# Questions to Put to a Peptidase C39-like Surface

The target is a Peptidase C39-like domain-containing protein from Trueperella, met here by an 80-residue minibinder.

Target sequence: MNLSAILARLAPPVVTPIQFSWPQDYVAEDWFTDDAEGEPLTVGGRLLRQSSPRTCGAMVAVVSRMLMEEDFRARLRNVHDVEAGLYRDLRRDAVGPISWPACLGTPPWRLAHMLSAHAQRWPGVPAVSYRSIPVDTGTDSGKAILQWIWHAVGVGLPVPLYTGGDIRGGLSHAVPRHVVLALPATDDTPELSIYDPGTGHVYRVPIFSMAQRSTPLPAFGHWTHLAWAVLPQPIRSHHD

Starting binder sequence: MESEETIAIMLLILGSLPDYEIYEEDKEEFFKIIKEYKKTKDKKKKYELFLKFLKLASKYRPEFKLLIEKVKELYKKEEQ

Folding the sequences together gives this model.
């Protein structure tokens, strides 16, 4: 059991399916490989690796922005300067005036807000917003979230994933420990390509393997539990 | 028990409670507890503040009583 399991019990998340087509000229395969058994993720020959143990969420934000904003990807020169700025911004005012603890990276809802802003800049993308959703893969609703992650990447949207452990390993394991990114799909297999900013590598993982909670996964940064998903949802139109 | 992880737990819990459901005096008390937790260096006082936070949160969501019991178990082990 961890904190996300407790929170998921209180109000099981409602996840609305998304349907859209990704713009024809957006094909992510040109800048990363879908052969993901520990393959490096590079841009311009440079490994995309977090600059410190605390910046995994910020680096996930950088890569997500690169996927959504072609101008940003094309003009990017100093990845770690952007990473550092986002790390600071993502921590600020996490709940009211209280900032997120620096040593624990970034809170899920701040990342969701940032990705929502980036998604709205991509031409031809349906209006979506990201929500941070606590996950307990021991429940039917938690397993359904795995299907929604796969759906989202299948339509070209990246999904940040927060990973951690079980409270039996101590209170420090009950919080999100690491952030990884499910990348846009390049095929129809029921597998995810998961980028770990801790290694700078991409791992292919069967979706059903993400429901297990006993074995450390390389795709989880060697954590055992999916704790939060940052999922895109359709924005409700004001006239509908 | 590590101070930064405990602050993160308190922020995750408080962020999960719908703002419109929480009485204003309880919102003020949550923030007061977190601020005092950050200032205090005494381990026993930190533990008491964290339990106070969880007890207040359990007023709104009784499932946090499970976390209270686990925290008491972990603290008892540290004293041994």
């Amino acid at each position: 059991m961890n904190l996300s399991a407790i929170l998921a019990r209180l109000a099981p998340p409602v996840v609305t399916p998304i349907q859209f087509s990704w713009p024809q000229d957006y094909v992510a395969e040109d800048w990363f490989t879908d052969d993901a058994e520990g393959e490096p993720l590079t841009v311009g020959g440079r490994l995309l690796r977090q600059s410190s143990p605390r910046t995994c969420g910020a680096m996930v934000a950088v890569v997500s922005r690169m996927l959504m904003e072609e101008d940003f990807r094309a003009r990017l020169r100093n990845v770690h300067d952007v990473e550092a700025g986002l790390y600071r911004d993502l921590r600020r005012d996490a709940v009211g005036p209280i900032s997120w603890p620096a040593c624990l990276g970034t809170p899920p809802w701040r990342l969701a807000h940032m990705l929502s802003a980036h998604a709205q800049r991509w031409p031809g993308v349906p209006a979506v917003s990201y929500r941070s959703i606590p996950v307990d893969t021991g429940t039917d609703s938690g397993k359904a979230i795995l299907q929604w992650i796969w759906h989202a990447v299948g339509v070209g949207l990246p999904v940040p994933l927060y990973t951690g452990g079980d409270i039996r390993g101590g209170l420090s394991h009950a919080v999100p420990r690491h952030v990884v990114l499910a990348l846009p799909a390049t095929d129809d297999t029921p597998e995810l390509s998961i980028y770990d900013p801790g290694t700078g590598h991409v791992y292919r993982v069967p979706i059903f393997s993400m429901a297990q909670r006993s074995t450390p996964l390389p795709a989880f940064g060697h954590w055992t539990h999916l704790a939060w998903a940052v999922l895109p949802q359709p924005i409700r139109s004001h006239h509908d | 028990m590590e101070s930064e992880e405990t602050i993160a737990i308190m922020l995750l819990i408080l962020g999960s409670l719908p703002d419109y459901e929480i009485y204003e005096e309880d919102k003020e008390e949550f923030f007061k507890i977190i601020k005092e937790y950050k200032k205090t260096k005494d381990k026993k006082k930190k533990y008491e503040l964290f339990l106070k936070f969880l007890k207040l949160a359990s007023k709104y969501r009784p499932e946090f009583k499970l976390l209270i019991e686990k925290v008491k178990e972990l603290y008892k082990k540290e004293e041994q």

Every structure and every verdict on binding below is computed, not measured at the bench.

## Helix 1 against the target's proline and cysteine

Problem: On the binder's helix 1, E4 packs against the target's P101 and C103, while I13 only grazes the target's L3. The first round makes the replacements E4D/I13V. Can two side chains each lose a little bulk without harm?

Solution: Yes, with a predicted gain, and the pair is carried forward as the current lead. D4 keeps both of its neighbours and V13 touches nothing steadily, but the binder's L67, on helix 4, now reaches the target's I6. That extra nonpolar contact may help, though the round cannot say which replacement brings it.

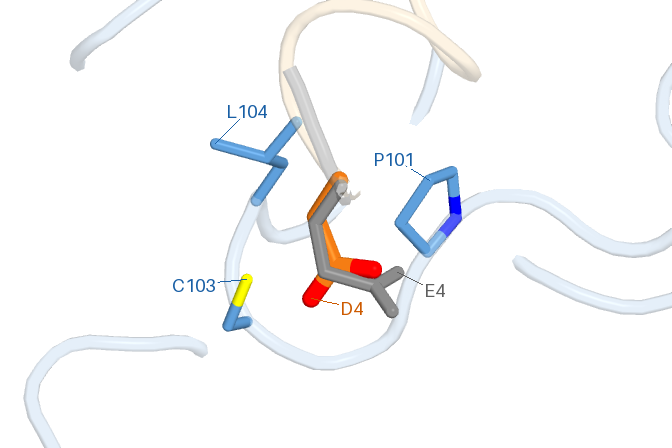
E4D in close-up, with the old side chain in gray, the new one in orange and the target's P101, C103 and L104 in blue. The close-ups each come from a single predicted structure, whose polar contacts are dashed; the text goes by what most predictions agree on, which may be fewer bonds.

Problem: Now try D4E/A8S. D4 sits against the target's P101 and C103; A8, one turn along helix 1, lies on the target's W100 and P101. What happens when the longer acid returns and a small hydroxyl joins it?

Solution: This pair is predicted to bind much worse, and the current lead stays. The model no longer places the binder with confidence, so there are no reliable new contacts to read. Nothing here explains the drop or assigns it to either replacement.

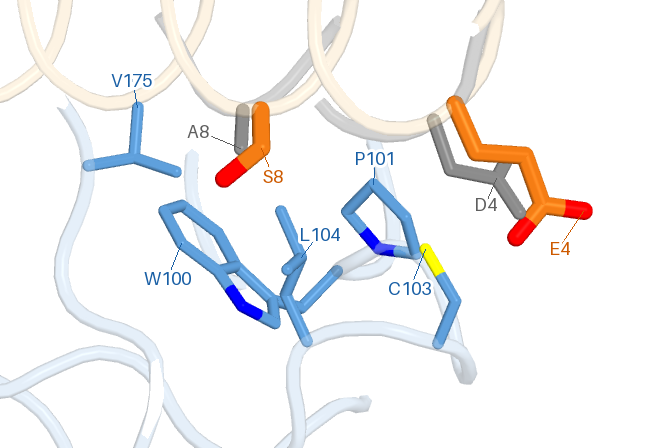
A8S and D4E, shown with the target's W100, P101, C103, L104 and V175.

Problem: E5, also on helix 1, touches the target's L104, S172 and V175 and forms a salt bridge with the target's R177. Further along, S16 grazes the target's L7 and L10. With E5Q/S16W, does a large aromatic make up for a lost charge?

Solution: Predicted binding is sharply reduced, so the pair is dropped. W16 gains plenty, packing on the target's L7, L10, A11 and P134, but Q5 keeps only S172. A likely reason is that neutral glutamine cannot pair with the arginine's charge.

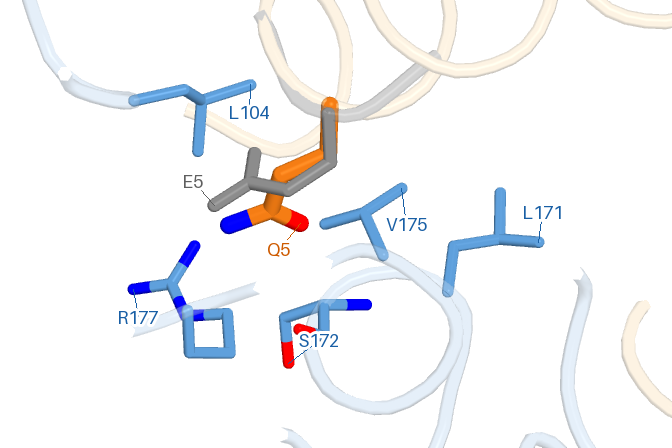
E5Q beside the target's L104, L171, S172, V175 and R177.

## Helix 4 against the target's first leucines

Problem: Four replacements come at once: L14I/R61A/E63D/L67A. In the current lead, L14 on helix 1 packs on the target's V95. R61, in a loop, and E63, on helix 4, both rest on the target's L10, and L67 meets the target's I6. How much trimming can this side take?

Solution: Not this much, it seems: a large predicted loss, and the current lead is kept. Confidence in the binding pose disappears, so no new contacts can be trusted. Cutting leucine to alanine removes nonpolar surface, which may contribute, but four changes together cannot be separated.

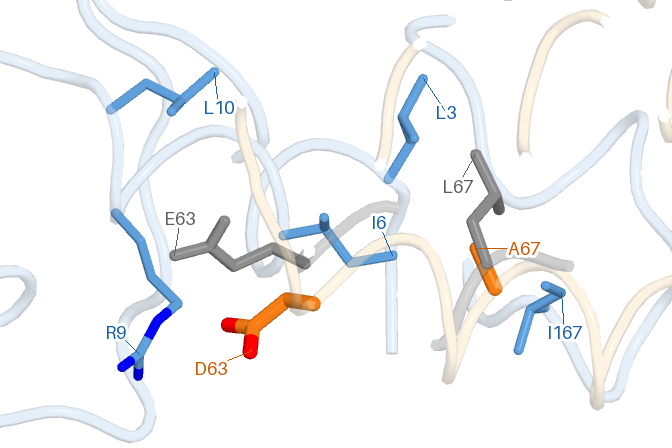
E63D and L67A near the target's L3, I6, R9, L10 and I167.

Problem: Consider F50Q/R61Y. F50, on helix 3, packs on the target's L171, and R61 again covers the target's L10. Can a polar side chain stand in for the first, and an aromatic ring for the second?

Solution: The pair is predicted to diminish binding greatly and goes no further. Y61 still covers L10, but Q50 finds no steady partner. Nearby, the binder's E5 loses the target's V175 and its L74 loses the target's G170. Polar glutamine is probably a poor match for a leucine.

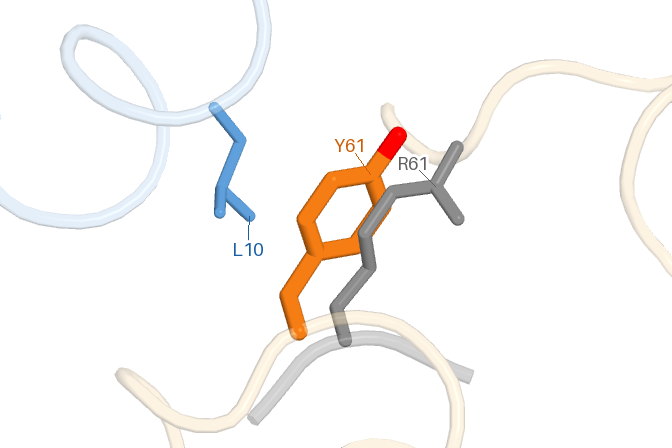
R61Y against the target's L10.

Problem: F64, on helix 4, packs on the target's I6, L7 and L10. The next round is S16V/F64W, with S16 still only grazing L7 and L10. If one aromatic ring is good here, is a larger one better?

Solution: Predicted binding is reduced, and the current lead stands. Yet W64 keeps all three neighbours and adds the target's L3, while V16 now packs on L7. The contacts do not explain the result; more touching is not always better.

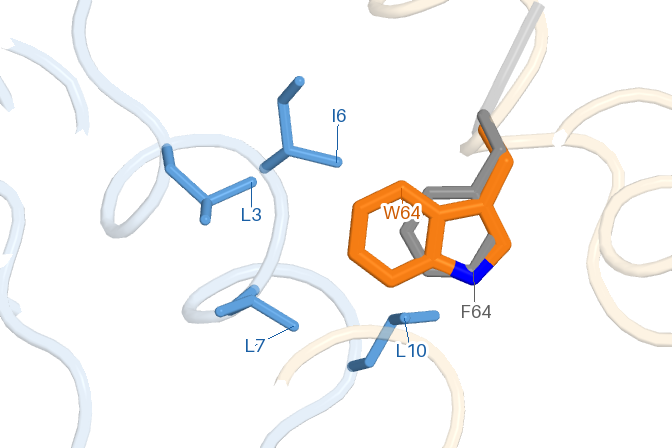
F64W among the target's L3, I6, L7 and L10.

Problem: What if F64 keeps its ring size and gains only a hydroxyl? The round is L14M/F64Y, with L14 still packed on the target's V95.

Solution: It is predicted to bind worse and is set aside. Y64 holds the target's I6, L7 and L10, and M14 holds V95, so the contact list is unchanged. One possibility is that the added polar group sits poorly among these nonpolar residues, but L14M might equally be to blame.

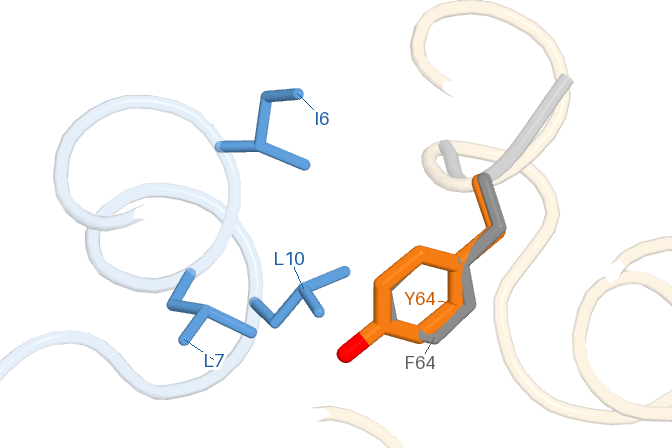
F64Y with the target's I6, L7 and L10.

## The nonpolar faces of helices 1 and 2

Problem: I9, on helix 1, packs on the target's L3, L171 and V175. F31, on helix 2, packs on the target's V95, P97 and I98. Both stay nonpolar in I9L/F31I. Is being nonpolar enough?

Solution: Apparently not, as this round brings a predicted loss and is not carried forward. L9 lets go of L3, and I31 lets go of V95. Small gains elsewhere, L12 on the target's V175 and S16 on its L7, do not rescue it. Isoleucine, smaller than phenylalanine, probably covers less of the target.

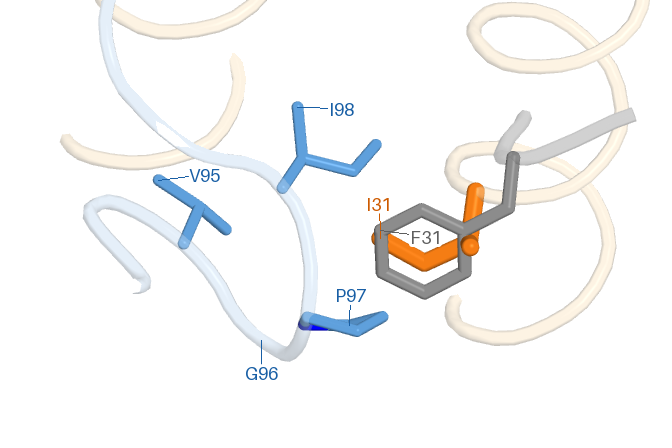
F31I beside the target's V95, G96, P97 and I98.

Problem: D4E/K70I returns the longer acid to position 4, against the target's P101 and C103. It also swaps a charged side chain for a nonpolar one at K70, on helix 4, which packs on the target's I167. Does the surface accept both?

Solution: The pair is predicted to boost binding and becomes the current lead. Both residues keep their old partners. On helix 4, the binder's E63 also reaches the target's R9, L66 its I6, and L67 its L3. Isoleucine plausibly suits I167 better than lysine does, since both are nonpolar, though D4E came along too.

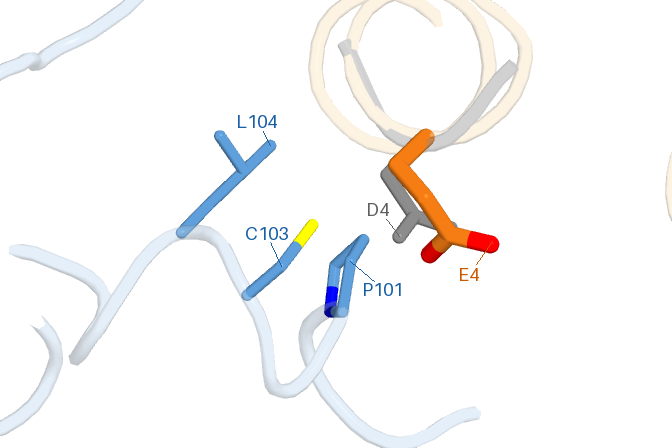
D4E near the target's P101, C103 and L104.

Problem: E2Q/I9L alters E2, a loop residue with no steady contact, and I9, which rests on the target's L3, L171 and V175. Can leucine work at position 9 in this improved setting?

Solution: The answer is a large predicted loss, and the current lead remains. Q2 still touches nothing, while L9 keeps only V175. The binder's E5 loses L171, L66 loses I6 and L67 loses L3, outweighing new contacts from M1, L12 and F50. Leucine's different shape may fit this spot less well.

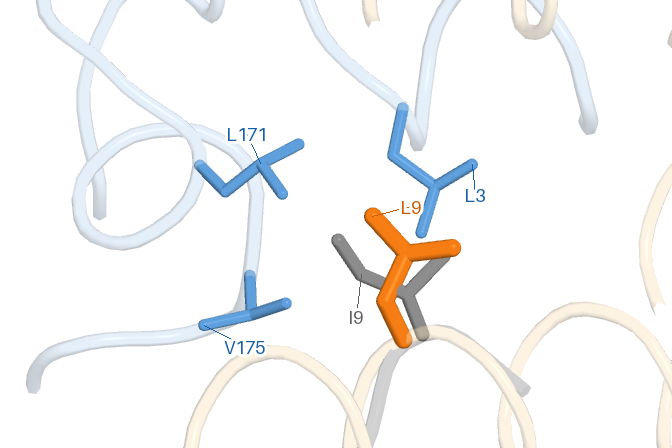
I9L with the target's L3, L171 and V175.

## Around the target's tryptophans

Problem: Next comes E5D/L12V/R61E/L66A. E5 touches the target's L104, L171, S172 and V175 and pairs with R177. L12, on helix 1, lies among the target's L3, W100, W109, P176 and W228. R61 covers L10, and L66 packs on M1 and I6. Which losses matter if the acid stays but shortens?

Solution: Predicted binding is far worse, and none of the four is kept. D5 holds the salt bridge but packs only on S172, V12 loses P176, and A66 touches nothing steadily. E61 still covers L10. The shared theme may be size, as three of the new side chains are smaller and reach less.

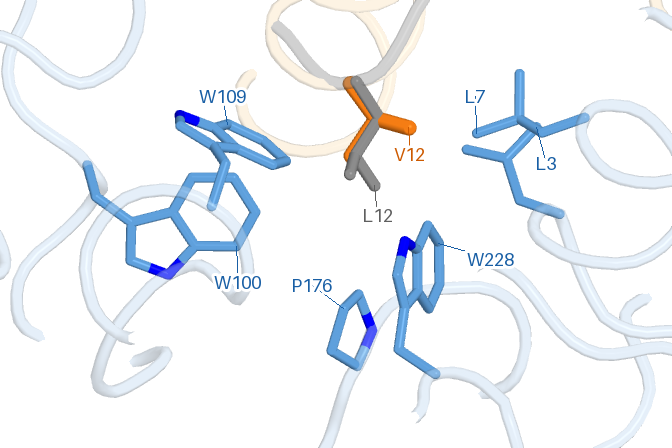
L12V among the target's L3, L7, W100, W109, P176 and W228.

Problem: Here the round is E5N/T6Y/L11I/E63I. E5 has the contacts just described, and its neighbour T6 grazes the target's L171. L11 packs on V95, I98 and W100, and E63 on R9 and L10. Can three fuller or reshaped contacts pay for a missing charge?

Solution: They do not; the design is predicted to bind worse, and the current lead holds. Y6 now packs on L171, I11 adds W109 and I63 adds I6, but N5 keeps only S172. The lost salt bridge with R177 is a reasonable suspect, since asparagine is neutral.

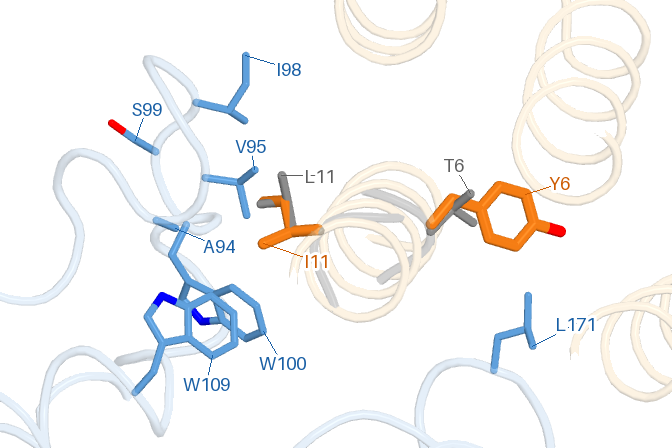
L11I and T6Y with the target's A94, V95, I98, S99, W100, W109 and L171.

Problem: A8S/L12Q/G15V/R61H puts polar groups at two helix 1 positions. A8 packs on the target's W100; L12 on L3, W100, W109, P176 and W228. G15 grazes V95, and R61 covers L10. Is polarity welcome beside so many rings?

Solution: In this combination it is: a predicted gain, and the new current lead. Q12 keeps every neighbour and adds a hydrogen bond to W228. S8 adds V175, V15 packs on W109, and H61 stays on L10, though E5 loses L104. The hydrogen bond may help, but the four replacements were never separated.

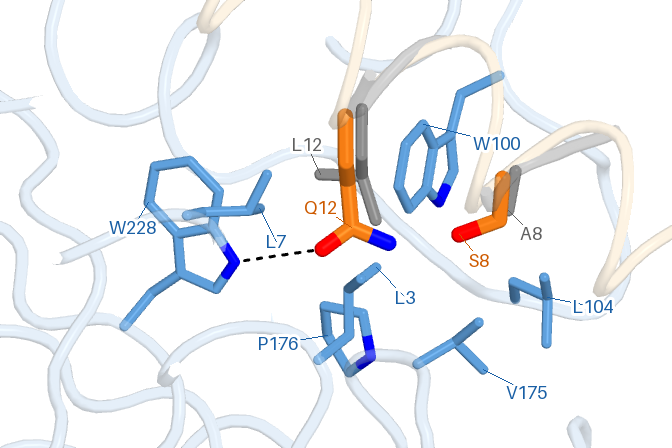
L12Q and A8S near the target's L3, L7, W100, L104, V175, P176 and W228.

## Charges facing the target's arginines

Problem: E73, near the end of helix 4, forms a salt bridge with the target's R168. V13 only grazes L7. What does V13L/E73Q do?

Solution: Predicted binding is worse, so the current lead is unchanged. L13 still only grazes L7, and Q73 has no steady partner, although the binder's L11 gains W109. Loss of the charge pair is the likeliest cause.

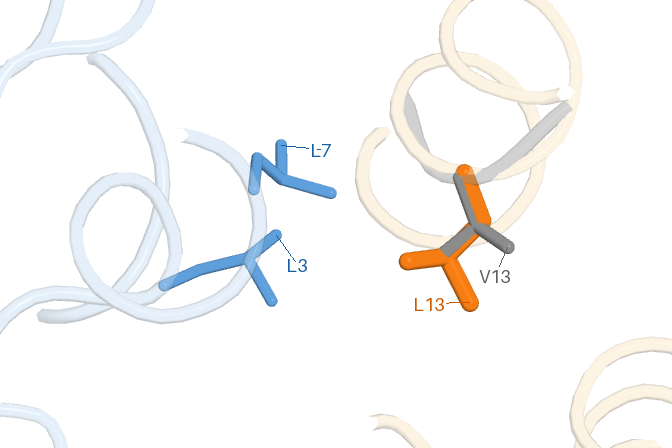
V13L beside the target's L3 and L7.

Problem: In E5M/I7F, E5 gives up its charge while I7, which packs on the target's P101, becomes aromatic. E5 currently touches L171, S172 and V175 and pairs with R177. Can nonpolar bulk replace the acid?

Solution: Not on this evidence: the pair brings a predicted loss and is discarded. F7 adds I98, but M5 packs only on L104 and S172. The binder's S8 also loses V175, and its Q12 loses W228. Methionine has no charge to offer R177, which may be the main cost.

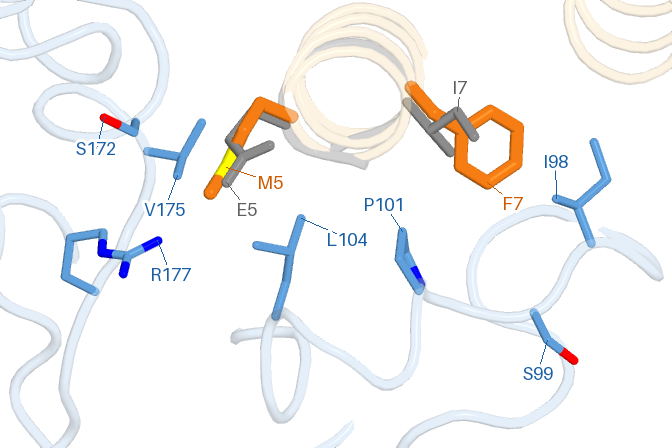
E5M and I7F with the target's I98, S99, P101, L104, S172, V175 and R177.

Problem: Finally, E5A/L67K. E5 has the same partners as before, and L67 packs on the target's L3 and I6. If alanine keeps the packing at position 5, is that sufficient?

Solution: The pair is predicted to diminish binding, and the current lead survives. A5 does keep L171, S172 and V175, but not the salt bridge. K67 keeps I6 and loses L3. Either the missing negative charge or the lysine among nonpolar residues could be responsible.

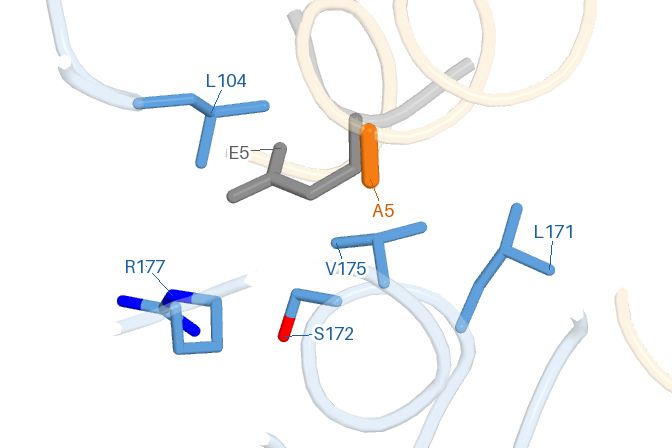
E5A near the target's L104, L171, S172, V175 and R177.

## The whole interface

The overall best is the design that took on A8S/L12Q/G15V/R61H, on top of the earlier I13V and K70I, with position 4 back to glutamate. It is predicted to bind far better than the starting design.

Final binder sequence: MESEETISIMLQVLVSLPDYEIYEEDKEEFFKIIKEYKKTKDKKKKYELFLKFLKLASKYHPEFKLLIEIVKELYKKEEQ

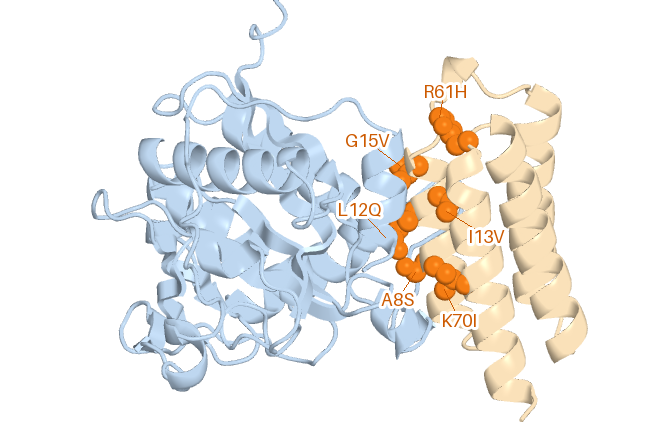
The whole final complex, with the target in pale blue, the binder in pale orange and the side chains that differ from the start as orange spheres.

What does this target want from a binder? The predictions favor a long acid at position 5, facing the target's R177. Glutamine, asparagine, methionine and alanine all lose the salt bridge, and aspartate keeps it with less packing; all five fared worse, though always with other changes. An acid at position 73, facing R168, looks useful for the same reason. At position 4, aspartate and glutamate both appear in improved designs.

Nonpolar side chains carry much of the rest. Isoleucine is favored at position 9, where leucine lost contacts twice, and phenylalanine at positions 31 and 64. Leucine at 66 and 67 covers the target's first residues, and isoleucine at 70 suits I167. Position 12, among the tryptophans, can be glutamine, which both packs and hydrogen-bonds.

The predictions advise against neutralizing the acids that face arginines, shrinking the nonpolar contacts, or adding bulk merely to collect more neighbours. Most replacements were tried in company, so these remain leanings, not rules.